A binder for this site had to solve a mixed chemical problem. The surface, on a ubiquitin-like domain-containing protein from the nematode Meloidogyne, set acidic and basic side chains right beside greasy valines and a phenylalanine. Covering the nonpolar parts without stranding a charge is difficult on such terrain. All structures and effects described here came from computation, not experiment.

The target sequence: LLLLKPTARMQMPVLKKHPWIPLAQGIIQVIVKDTYRDSKMAIQMQPNDTILGLKNKIAERNGVSTDTQRLVFRGQQLENNYTLSHYNIVDNTSVDLVMRCQGGEI

The starting binder, a nanobody: QVQLVESGGGLVQAGGTLKLSCAASGSISNFDRLAWYRQAPGKQRELVASIYSEDLRVYADSVKGRFTISKDNAENTLYLRMNSLKPEDTAVYYCKADLGYYSDDYDYWGQGTQVTVSS

Folding the sequences together gives this model.
Amino acid sequence: LLLLKPTARMQMPVLKKHPWIPLAQGIIQVIVKDTYRDSKMAIQMQPNDTILGLKNKIAERNGVSTDTQRLVFRGQQLENNYTLSHYNIVDNTSVDLVMRCQGGEI
Amino acid sequence: QVQLVESGGGLVQAGGTLKLSCAASGSISNFDRLAWYRQAPGKQRELVASIYSEDLRVYADSVKGRFTISKDNAENTLYLRMNSLKPEDTAVYYCKADLGYYSDDYDYWGQGTQVTVSS
Repeated sequence: LLLLKPTARMQMPVLKKHPWIPLAQGIIQVIVKDTYRDSKMAIQMQPNDTILGLKNKIAERNGVSTDTQRLVFRGQQLENNYTLSHYNIVDNTSVDLVMRCQGGEI
Repeated sequence: QVQLVESGGGLVQAGGTLKLSCAASGSISNFDRLAWYRQAPGKQRELVASIYSEDLRVYADSVKGRFTISKDNAENTLYLRMNSLKPEDTAVYYCKADLGYYSDDYDYWGQGTQVTVSS
């Protein structure tokens, strides 16, 4: 909804929402940084969605299977079965996508 | 706000070794990710390596086992040691630093250093 823009700091190129909006109840925007090409995508999620759920939505956008995706946040790899809220991923949080470039073990 | 300056590129024969440096004008200990990218003529820029911590480093498959990313927080410098260089490693190499978790406005790039590997 609606809120007024963040006031004086209009230097933000990505969408930014107010930090006091209840993060556990609403739709959040997760910024996924494809680190291979240094590109970004915005994906709408709910805080109780799993990391695998996020990977599935990434796969819908770029066609890369979830098995080859790794997500990194705050220096840690994110595990499929945990939720976004478990990792404190909130609205406008940026998560790095690291992809395995082959379908094998290499 | 932070400036990144690459050095150490040059011409080297295949099989050779180079060490690239990326000097930062400020502390690098606060960045979420430090990385090297490269761009060969006519190709898209691609990741070479990232370092998130001493325990989490990521390499492109094409360089895995040959290149090593490291950093020295006291010297505010990111490194890329490149062994067993091949002609296909020829590219401009860029240093990148990502600060924070909320905006790409906090991402910084160096201006690049040329690496040319001759056969």

Residues are numbered sequentially along each chain, not by an antibody scheme. Every swap was in the binder, in one of its three variable loops (CDR1 to CDR3). Each candidate was built on the current lead, initially the starting nanobody, and compared with it.

The first candidate changed tyrosine 52 to phenylalanine and aspartate 107 to phenylalanine. Tyr52, in CDR2, had rested on target Val72, Gly75 and Asp96, hydrogen bonding to the last, while Asp107, in CDR3, had formed a salt bridge with target Lys33. Predicted affinity fell sharply, and no reliable binding geometry emerged. Both swaps removed a polar partner for a target charge, so either could have been responsible.

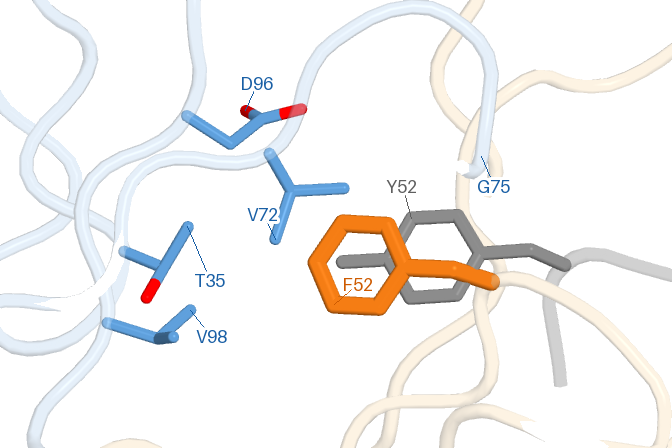
Tyrosine 52 to phenylalanine near target Val72, Gly75 and Asp96, with the old side chain gray, the new one orange and target residues blue. Dashes in these pictures mark polar contacts in a single prediction; a bond that most other predictions lack is treated as absent in the text.

Next came two CDR3 swaps, tyrosine 102 to arginine and aspartate 105 to asparagine. Tyr102 had lain against target Thr93, and Asp105 had no lasting contact. The computed fit was about equal to the current lead's, so the lead stayed. Arg102 only grazed target Asn92 and Ser94 and Asn105 found no partner, suggesting that neither position contributed much in this pose.

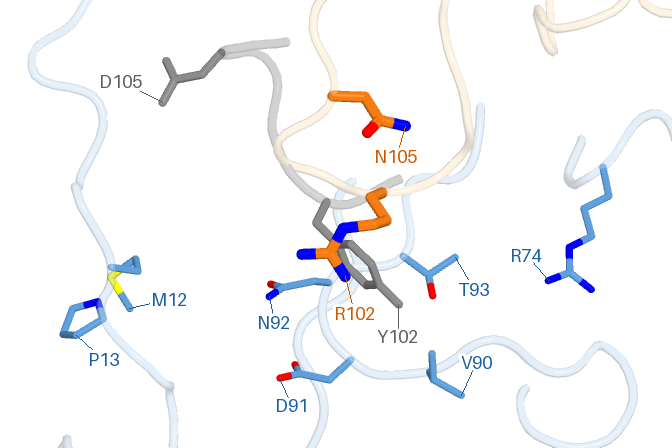
Tyrosine 102 to arginine and aspartate 105 to asparagine, near target Asn92 and Thr93.

Another candidate paired tyrosine 101 to lysine with tyrosine 102 to leucine. Tyr101 had packed against target Phe73 and Arg74 and made a backbone hydrogen bond with target Ser94, while Tyr102 met target Thr93. With these swaps, the binder was expected to bind as before, and the lead was unchanged. Lys101 kept all those contacts, its long aliphatic stem apparently standing in for the ring. Leu102 merely brushed the target.

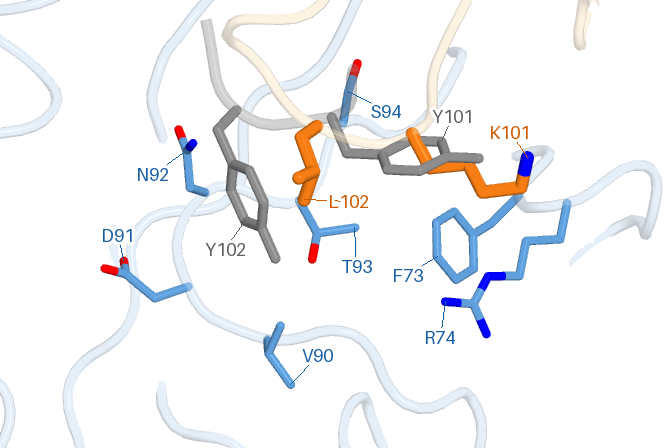
Tyrosine 101 to lysine and tyrosine 102 to leucine, near target Phe73, Arg74, Thr93 and Ser94.

Aspartate 32 to tryptophan, in CDR1, was then tried with tyrosine 52 to histidine. Asp32 had sat near the like charge of target Asp96, Tyr52's hydrogen-bond partner. Modelled binding was greatly diminished, with no dependable pose. Any relief from repulsion may have been outweighed by the tryptophan's bulk or the histidine's shorter reach.

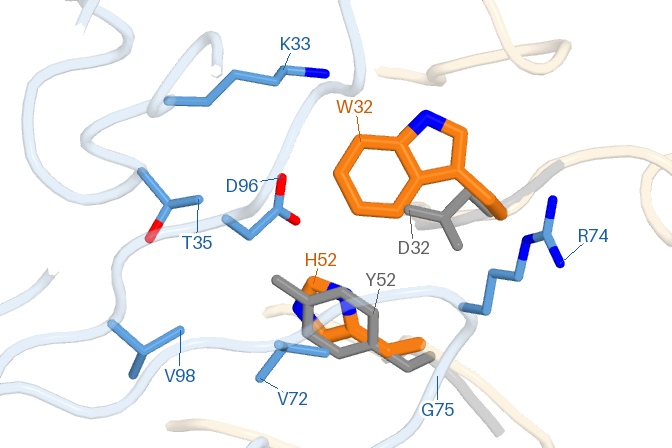
Tyrosine 52 to histidine and aspartate 32 to tryptophan, overlaid on the earlier pose near target Val72, Arg74 and Asp96.

The following candidate carried leucine 56 to arginine and aspartate 105 to tryptophan. Leu56, in CDR2, had covered target Val72 and Gly75, whereas Asp105 was free. Were the binder to take these on, the predicted result would be a large loss of binding. The complex could not be placed with confidence. A charge on a nonpolar patch was a plausible cause, though the tryptophan could not be cleared.

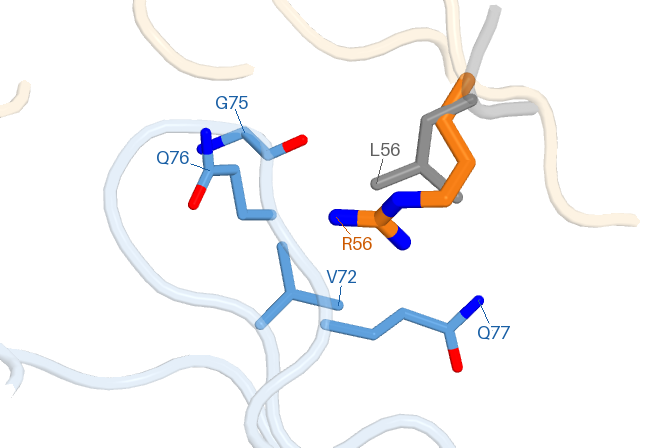
Leucine 56 to arginine, overlaid on the earlier pose near target Val72 and Gly75.

Tyrosine 102 to proline was combined with aspartate 104 to glycine. Of these CDR3 residues, only Tyr102 had a steady contact, with target Thr93. The pair likely made the binder neither tighter nor looser, and was not kept. Neither new residue engaged the target, the pose shifted, and Tyr101 lost its backbone bond to target Ser94. This stretch of loop seemed tolerant of rearrangement.

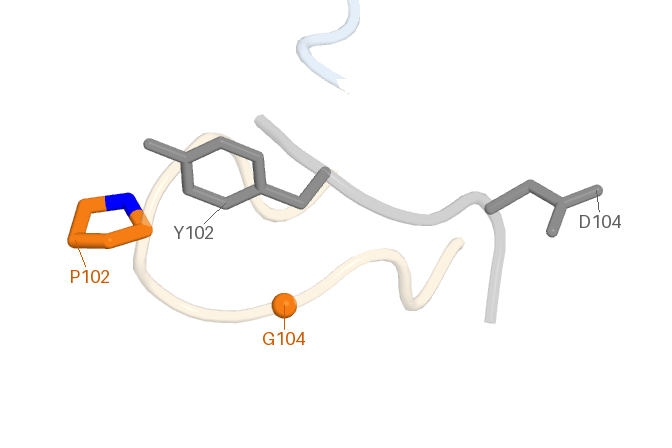
Tyrosine 102 to proline and aspartate 104 to glycine, with the old binder overlaid on the new pose and no target residue close enough to draw.

Tyrosine 52 to isoleucine came with tyrosine 101 to phenylalanine. The first ring had met target Val72, Gly75 and Asp96, and the second target Phe73 and Arg74. Predicted affinity dropped. Phe101 preserved its predecessor's contacts, but Ile52, though packed against target Thr35, Val72, Asp96 and Val98, could not hydrogen bond. The binder shifted and its framework lost bonds to target Tyr36 and Arg37, making position 52 the likelier cause.

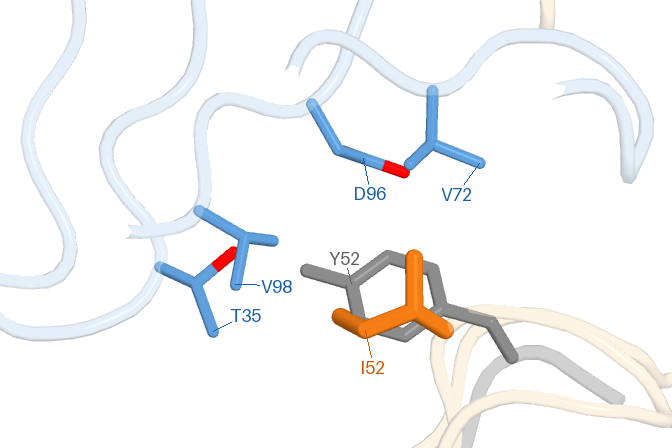
Tyrosine 52 to isoleucine near target Thr35, Val72, Asp96 and Val98, with the old binder overlaid on the new pose.

The next swaps were lysine 96 to asparagine and tyrosine 101 to glutamine. Lys96, at the base of CDR3, had formed a salt bridge with target Asp38, and Tyr101 had leaned on target Phe73 and Arg74. The computed fit was worse than the current lead's. Asn96 lost the salt bridge and Gln101 kept only the backbone bond to target Ser94. Either loss could explain the decline.

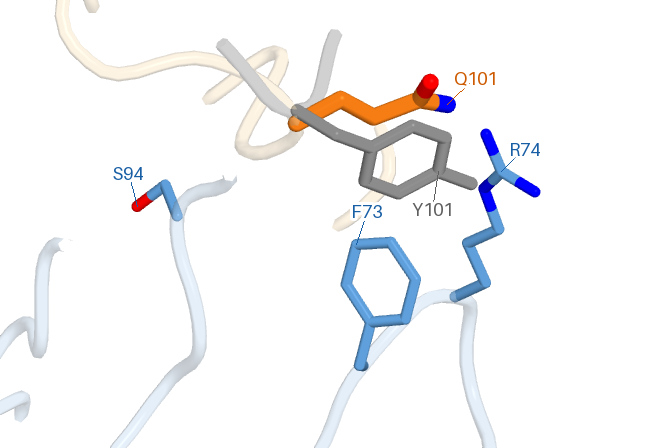
Tyrosine 101 to glutamine near target Phe73, Arg74 and Ser94.

Tyrosine 52 to isoleucine appeared again, now with serine 103 to valine. Tyr52 had its usual hold around target Asp96, and Ser103, in CDR3, had no stable partner. With both adopted, the binder was predicted to bind far more loosely. Val103 gained packing on target Ile31 and Asn92 and a backbone bond to the latter, but the same framework bonds broke as before. Their repeated loss pointed to Ile52, although the contacts did not explain the steeper fall.

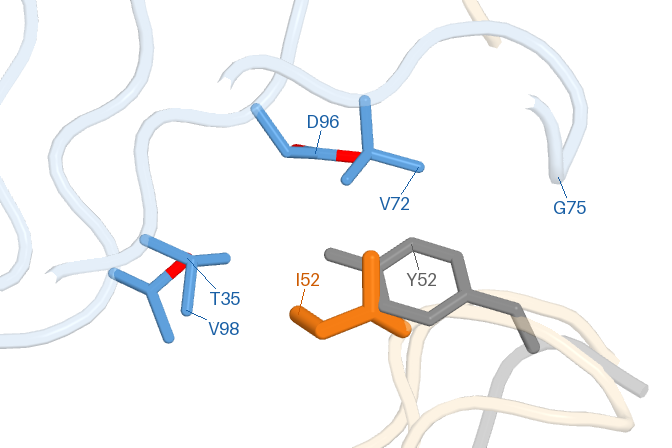
Tyrosine 52 to isoleucine near target Thr35, Val72, Gly75, Asp96 and Val98.

Leucine 99 to isoleucine and glycine 100 to glutamine altered two CDR3 residues with no steady target contact. Modelled binding was enhanced, and this candidate became the current lead. Ile99 remained unengaged, but Gln100 packed against target Thr93 and Ser94 and hydrogen bonded to the Ser94 backbone. In the shifted pose, Asp105 reached target Lys40 and Ser94, while Tyr101 left target Phe73 and Arg74. The glutamine probably mattered most, since an amide can satisfy exposed backbone groups along a strand.

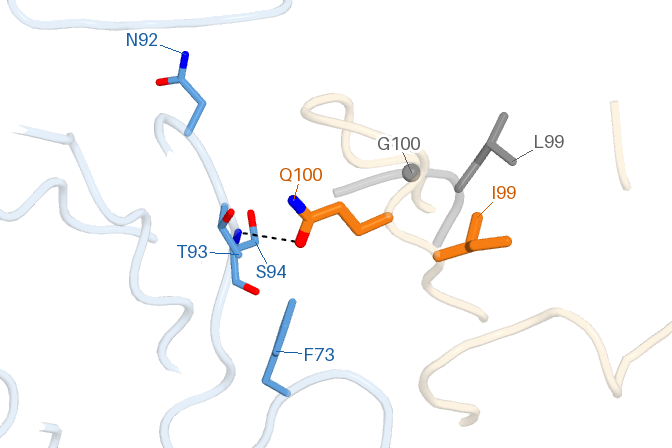
Glycine 100 to glutamine and leucine 99 to isoleucine, near target Phe73, Thr93 and Ser94.

On this lead, arginine 57 to threonine was tested with serine 103 to glycine. Arg57, in CDR2, had skimmed the target's tail from Gly104 to Ile106, and Ser103 now bonded to the backbone of target Asp91. The expected result was a large loss of binding. Both new residues made only glancing contact, and as the pose moved, Asp107 lost its salt bridge to target Lys33. The contacts did not show which swap drove this.

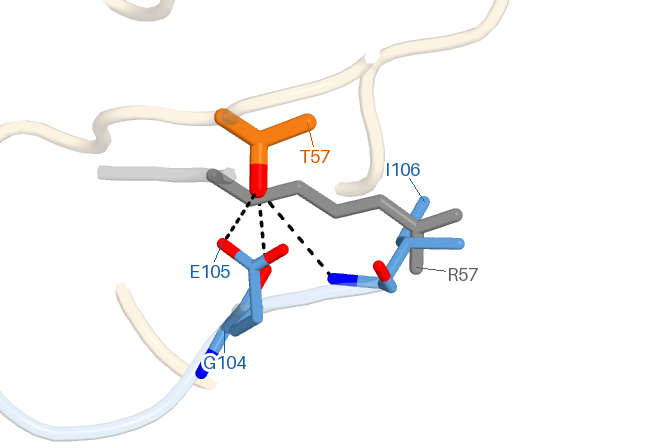
Arginine 57 to threonine near target Gly104, Glu105 and Ile106.

Lysine 96 to arginine and aspartate 107 to threonine replaced the residues that formed salt bridges with target Asp38 and Lys33, respectively. These swaps likely made a much looser binder. Arg96 kept its bridge but lay near the like charge of target Lys33, and Thr107 lost contact. Framework contacts with target Tyr36 and Asp38 also went, suggesting that the altered charge pairs had unsettled the neighboring interface.

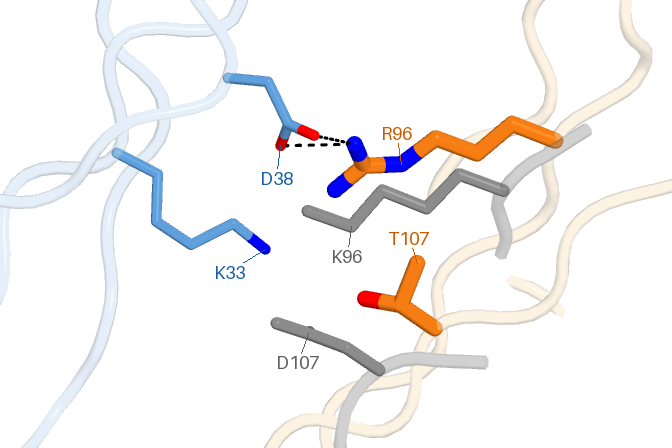
Lysine 96 to arginine and aspartate 107 to threonine, near target Lys33 and Asp38.

One candidate combined arginine 33 to glycine, tyrosine 52 to glutamine and aspartate 55 to asparagine. Arg33, in CDR1, had packed on target Thr35 and formed a salt bridge with target Asp96, which Tyr52 also held. Asp55, in CDR2, was free. Predicted affinity fell steeply, leaving no trustworthy pose. Replacing both partners of target Asp96 at once was the likely reason.

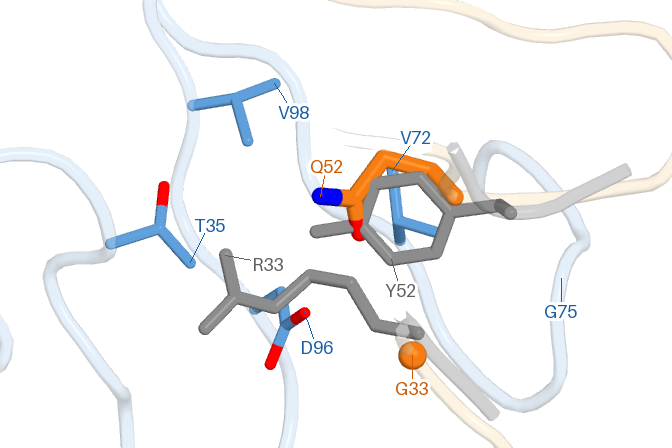
Tyrosine 52 to glutamine and arginine 33 to glycine, overlaid on the earlier pose near target Thr35, Val72 and Asp96.

Two earlier swaps then met, tyrosine 102 to proline and serine 103 to glycine. Tyr102 had no steady contact in the current lead, and Ser103 bonded to the backbone of target Asp91. The computed fit improved, making this the new lead. Pro102 packed against target Phe73 and Asn88, and the Gly103 backbone bonded to target Thr93. Gln100 moved onto target Phe73 and bonded to the backbone of target Arg74, against which Asp32 now packed. Proline followed by glycine often favors a tight turn, which may explain why swaps that had not helped in other settings worked together.

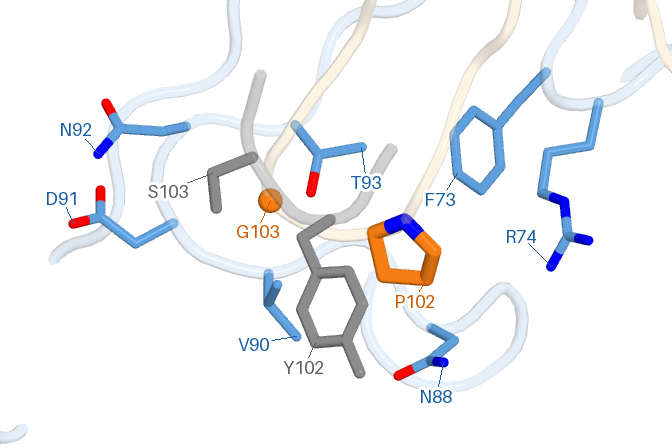
Serine 103 to glycine and tyrosine 102 to proline, near target Phe73, Asn88 and Thr93.

Three conservative swaps followed: arginine 33 to lysine, tyrosine 52 to phenylalanine and glutamine 100 to asparagine. All three original residues had bonded to target Asp96, and Gln100 also reached the backbones of target Arg74 and Ser94. Together, the swaps were predicted to loosen binding greatly. The binder's new Lys33 kept the salt bridge but sat near the target's own Lys33. Phe52 lacked the bonding hydroxyl, Asn100 lost both bonds to the target backbone, and Pro102 came away. Precise length and geometry seemed to matter here.

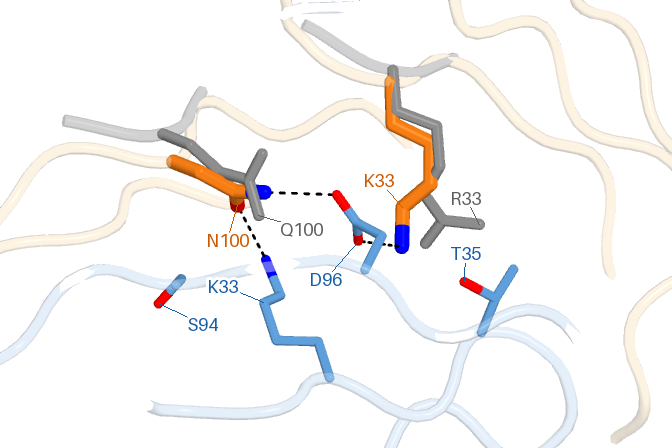
Glutamine 100 to asparagine and arginine 33 to lysine near target Lys33, Ser94 and Asp96, with the old binder overlaid on the new pose.

Aspartate 32 to tyrosine, tyrosine 52 to asparagine and valine 58 to leucine were tried together. Asp32 had touched target Arg74, Tyr52 its usual patch, and Val58, in CDR2, target Val98 and Ile106. Modelled binding was severely diminished, and no convincing pose was found. Asparagine was probably too small to replace the tyrosine, though the two enlarged side chains may have contributed.

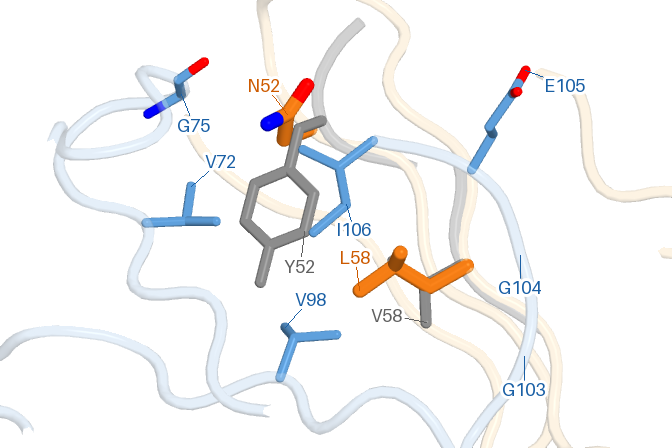
Tyrosine 52 to asparagine and valine 58 to leucine, overlaid on the earlier pose near target Val72, Val98 and Ile106.

Another candidate carried glutamate 54 to glycine, aspartate 55 to glycine and aspartate 104 to serine. The two CDR2 acids had no steady contact, and Asp104 only brushed target Asn92. The predicted result was improved binding, and this became the current lead. The new residues scarcely touched the target, but Gln100 and Asp105 each gained a hydrogen bond to target Ser94. Less negative charge or freer loops may have helped the binder settle, although no single swap could be credited.

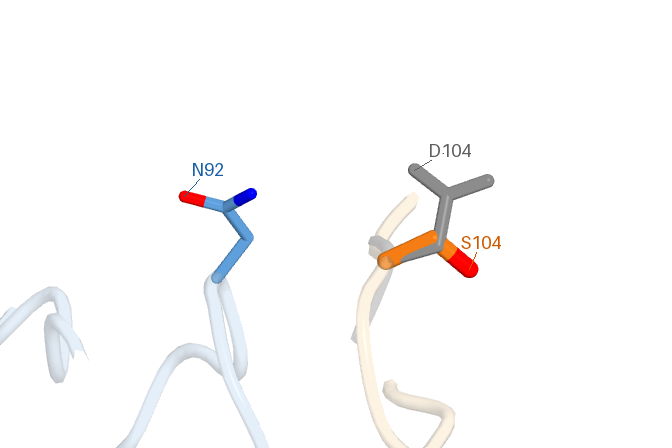
Aspartate 104 to serine near target Asn92.

Tyrosine 52 to histidine, leucine 56 to phenylalanine and valine 58 to arginine all lay in CDR2. Tyr52 still held target Val72, Gly75 and Asp96, Leu56 now rested on target Ile106, and Val58 on target Val98. The trio likely made a far looser binder. His52 kept the hydrogen bond but packed only on target Val72, Phe56 barely reached the target, and Arg58 turned to target Met99 and Cys101. Arg33 also lost its salt bridge to target Asp96. New polar contact apparently could not repay these losses.

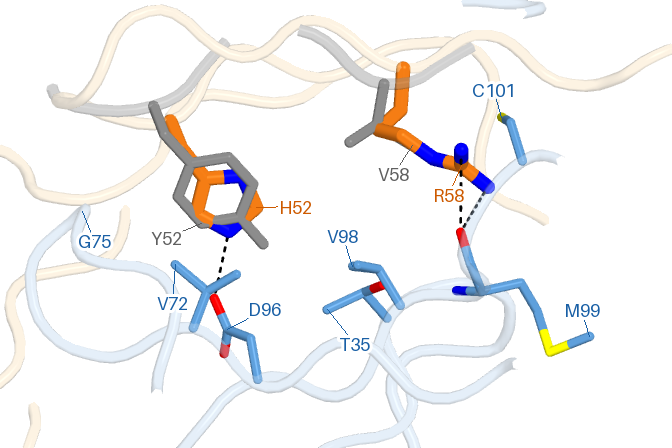
Tyrosine 52 to histidine and valine 58 to arginine, near target Val72, Asp96, Val98 and Met99.

Glycine 54 to glutamate was paired with glutamine 100 to aspartate. Gly54 had grazed target Gly75, while Gln100 packed on target Phe73 and bonded to target Arg74, Ser94 and Asp96. Predicted affinity dropped heavily, so the lead stood. Glu54 packed against target Gly75. Asp100 gained a salt bridge with target Lys33 but gave up the glutamine's hydrogen bonds and faced the like charge of target Asp96, probably the larger cost.

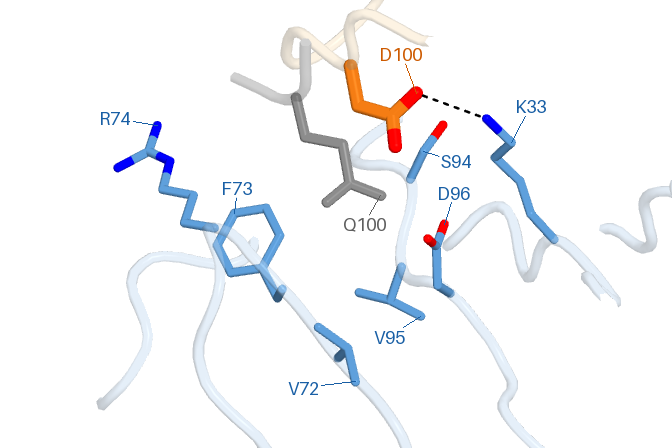
Glutamine 100 to aspartate near target Lys33, Phe73, Ser94 and Asp96.

The best design overall therefore carried Gly54, Gly55, Ile99, Gln100, Pro102, Gly103 and Ser104. It had a confidently modelled interface and was predicted to bind far better than the starting nanobody.

Its sequence: QVQLVESGGGLVQAGGTLKLSCAASGSISNFDRLAWYRQAPGKQRELVASIYSGGLRVYADSVKGRFTISKDNAENTLYLRMNSLKPEDTAVYYCKADIQYPGSDYDYWGQGTQVTVSS

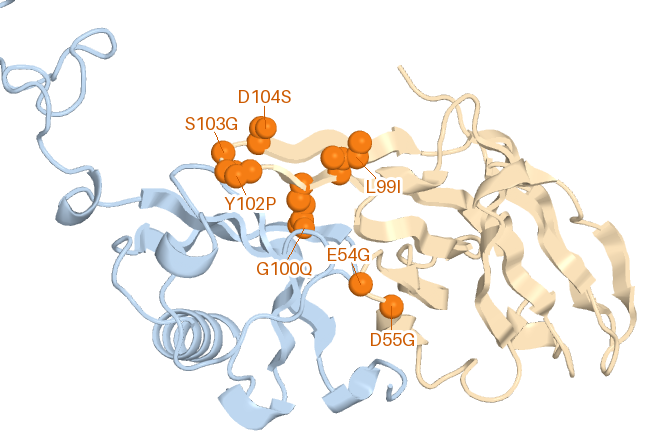
The final complex, with the target pale blue, the binder pale orange and side chains that differ from the start shown as orange spheres.

The predictions favored a binder that surrounded target Asp96 with complementary partners: arginine at 33, a long neutral amide at 100, and tyrosine at 52, whose ring also covered target Val72 and Gly75. Every candidate that replaced Tyr52 fared worse, though none changed it alone. Lys96 paired with target Asp38, acids at 105 or 107 served target Lys33, and aliphatic residues at 56 and 58 covered target Ile106 and Val98. Framework residues Tyr37, Gln44 to Leu47 and Trp109 held the target loop from Thr35 to Asp38.

The predicted gains came from glutamine at 100, introduced alongside Ile99, from proline and glycine together at 102 and 103, and from small neutral residues in place of peripheral acids. The predictions disfavored candidates that shortened or acidified residue 100, put bulky rings at 32, placed arginine on the nonpolar contacts at 56 or 58, or gained a new contact at the expense of the framework's hold.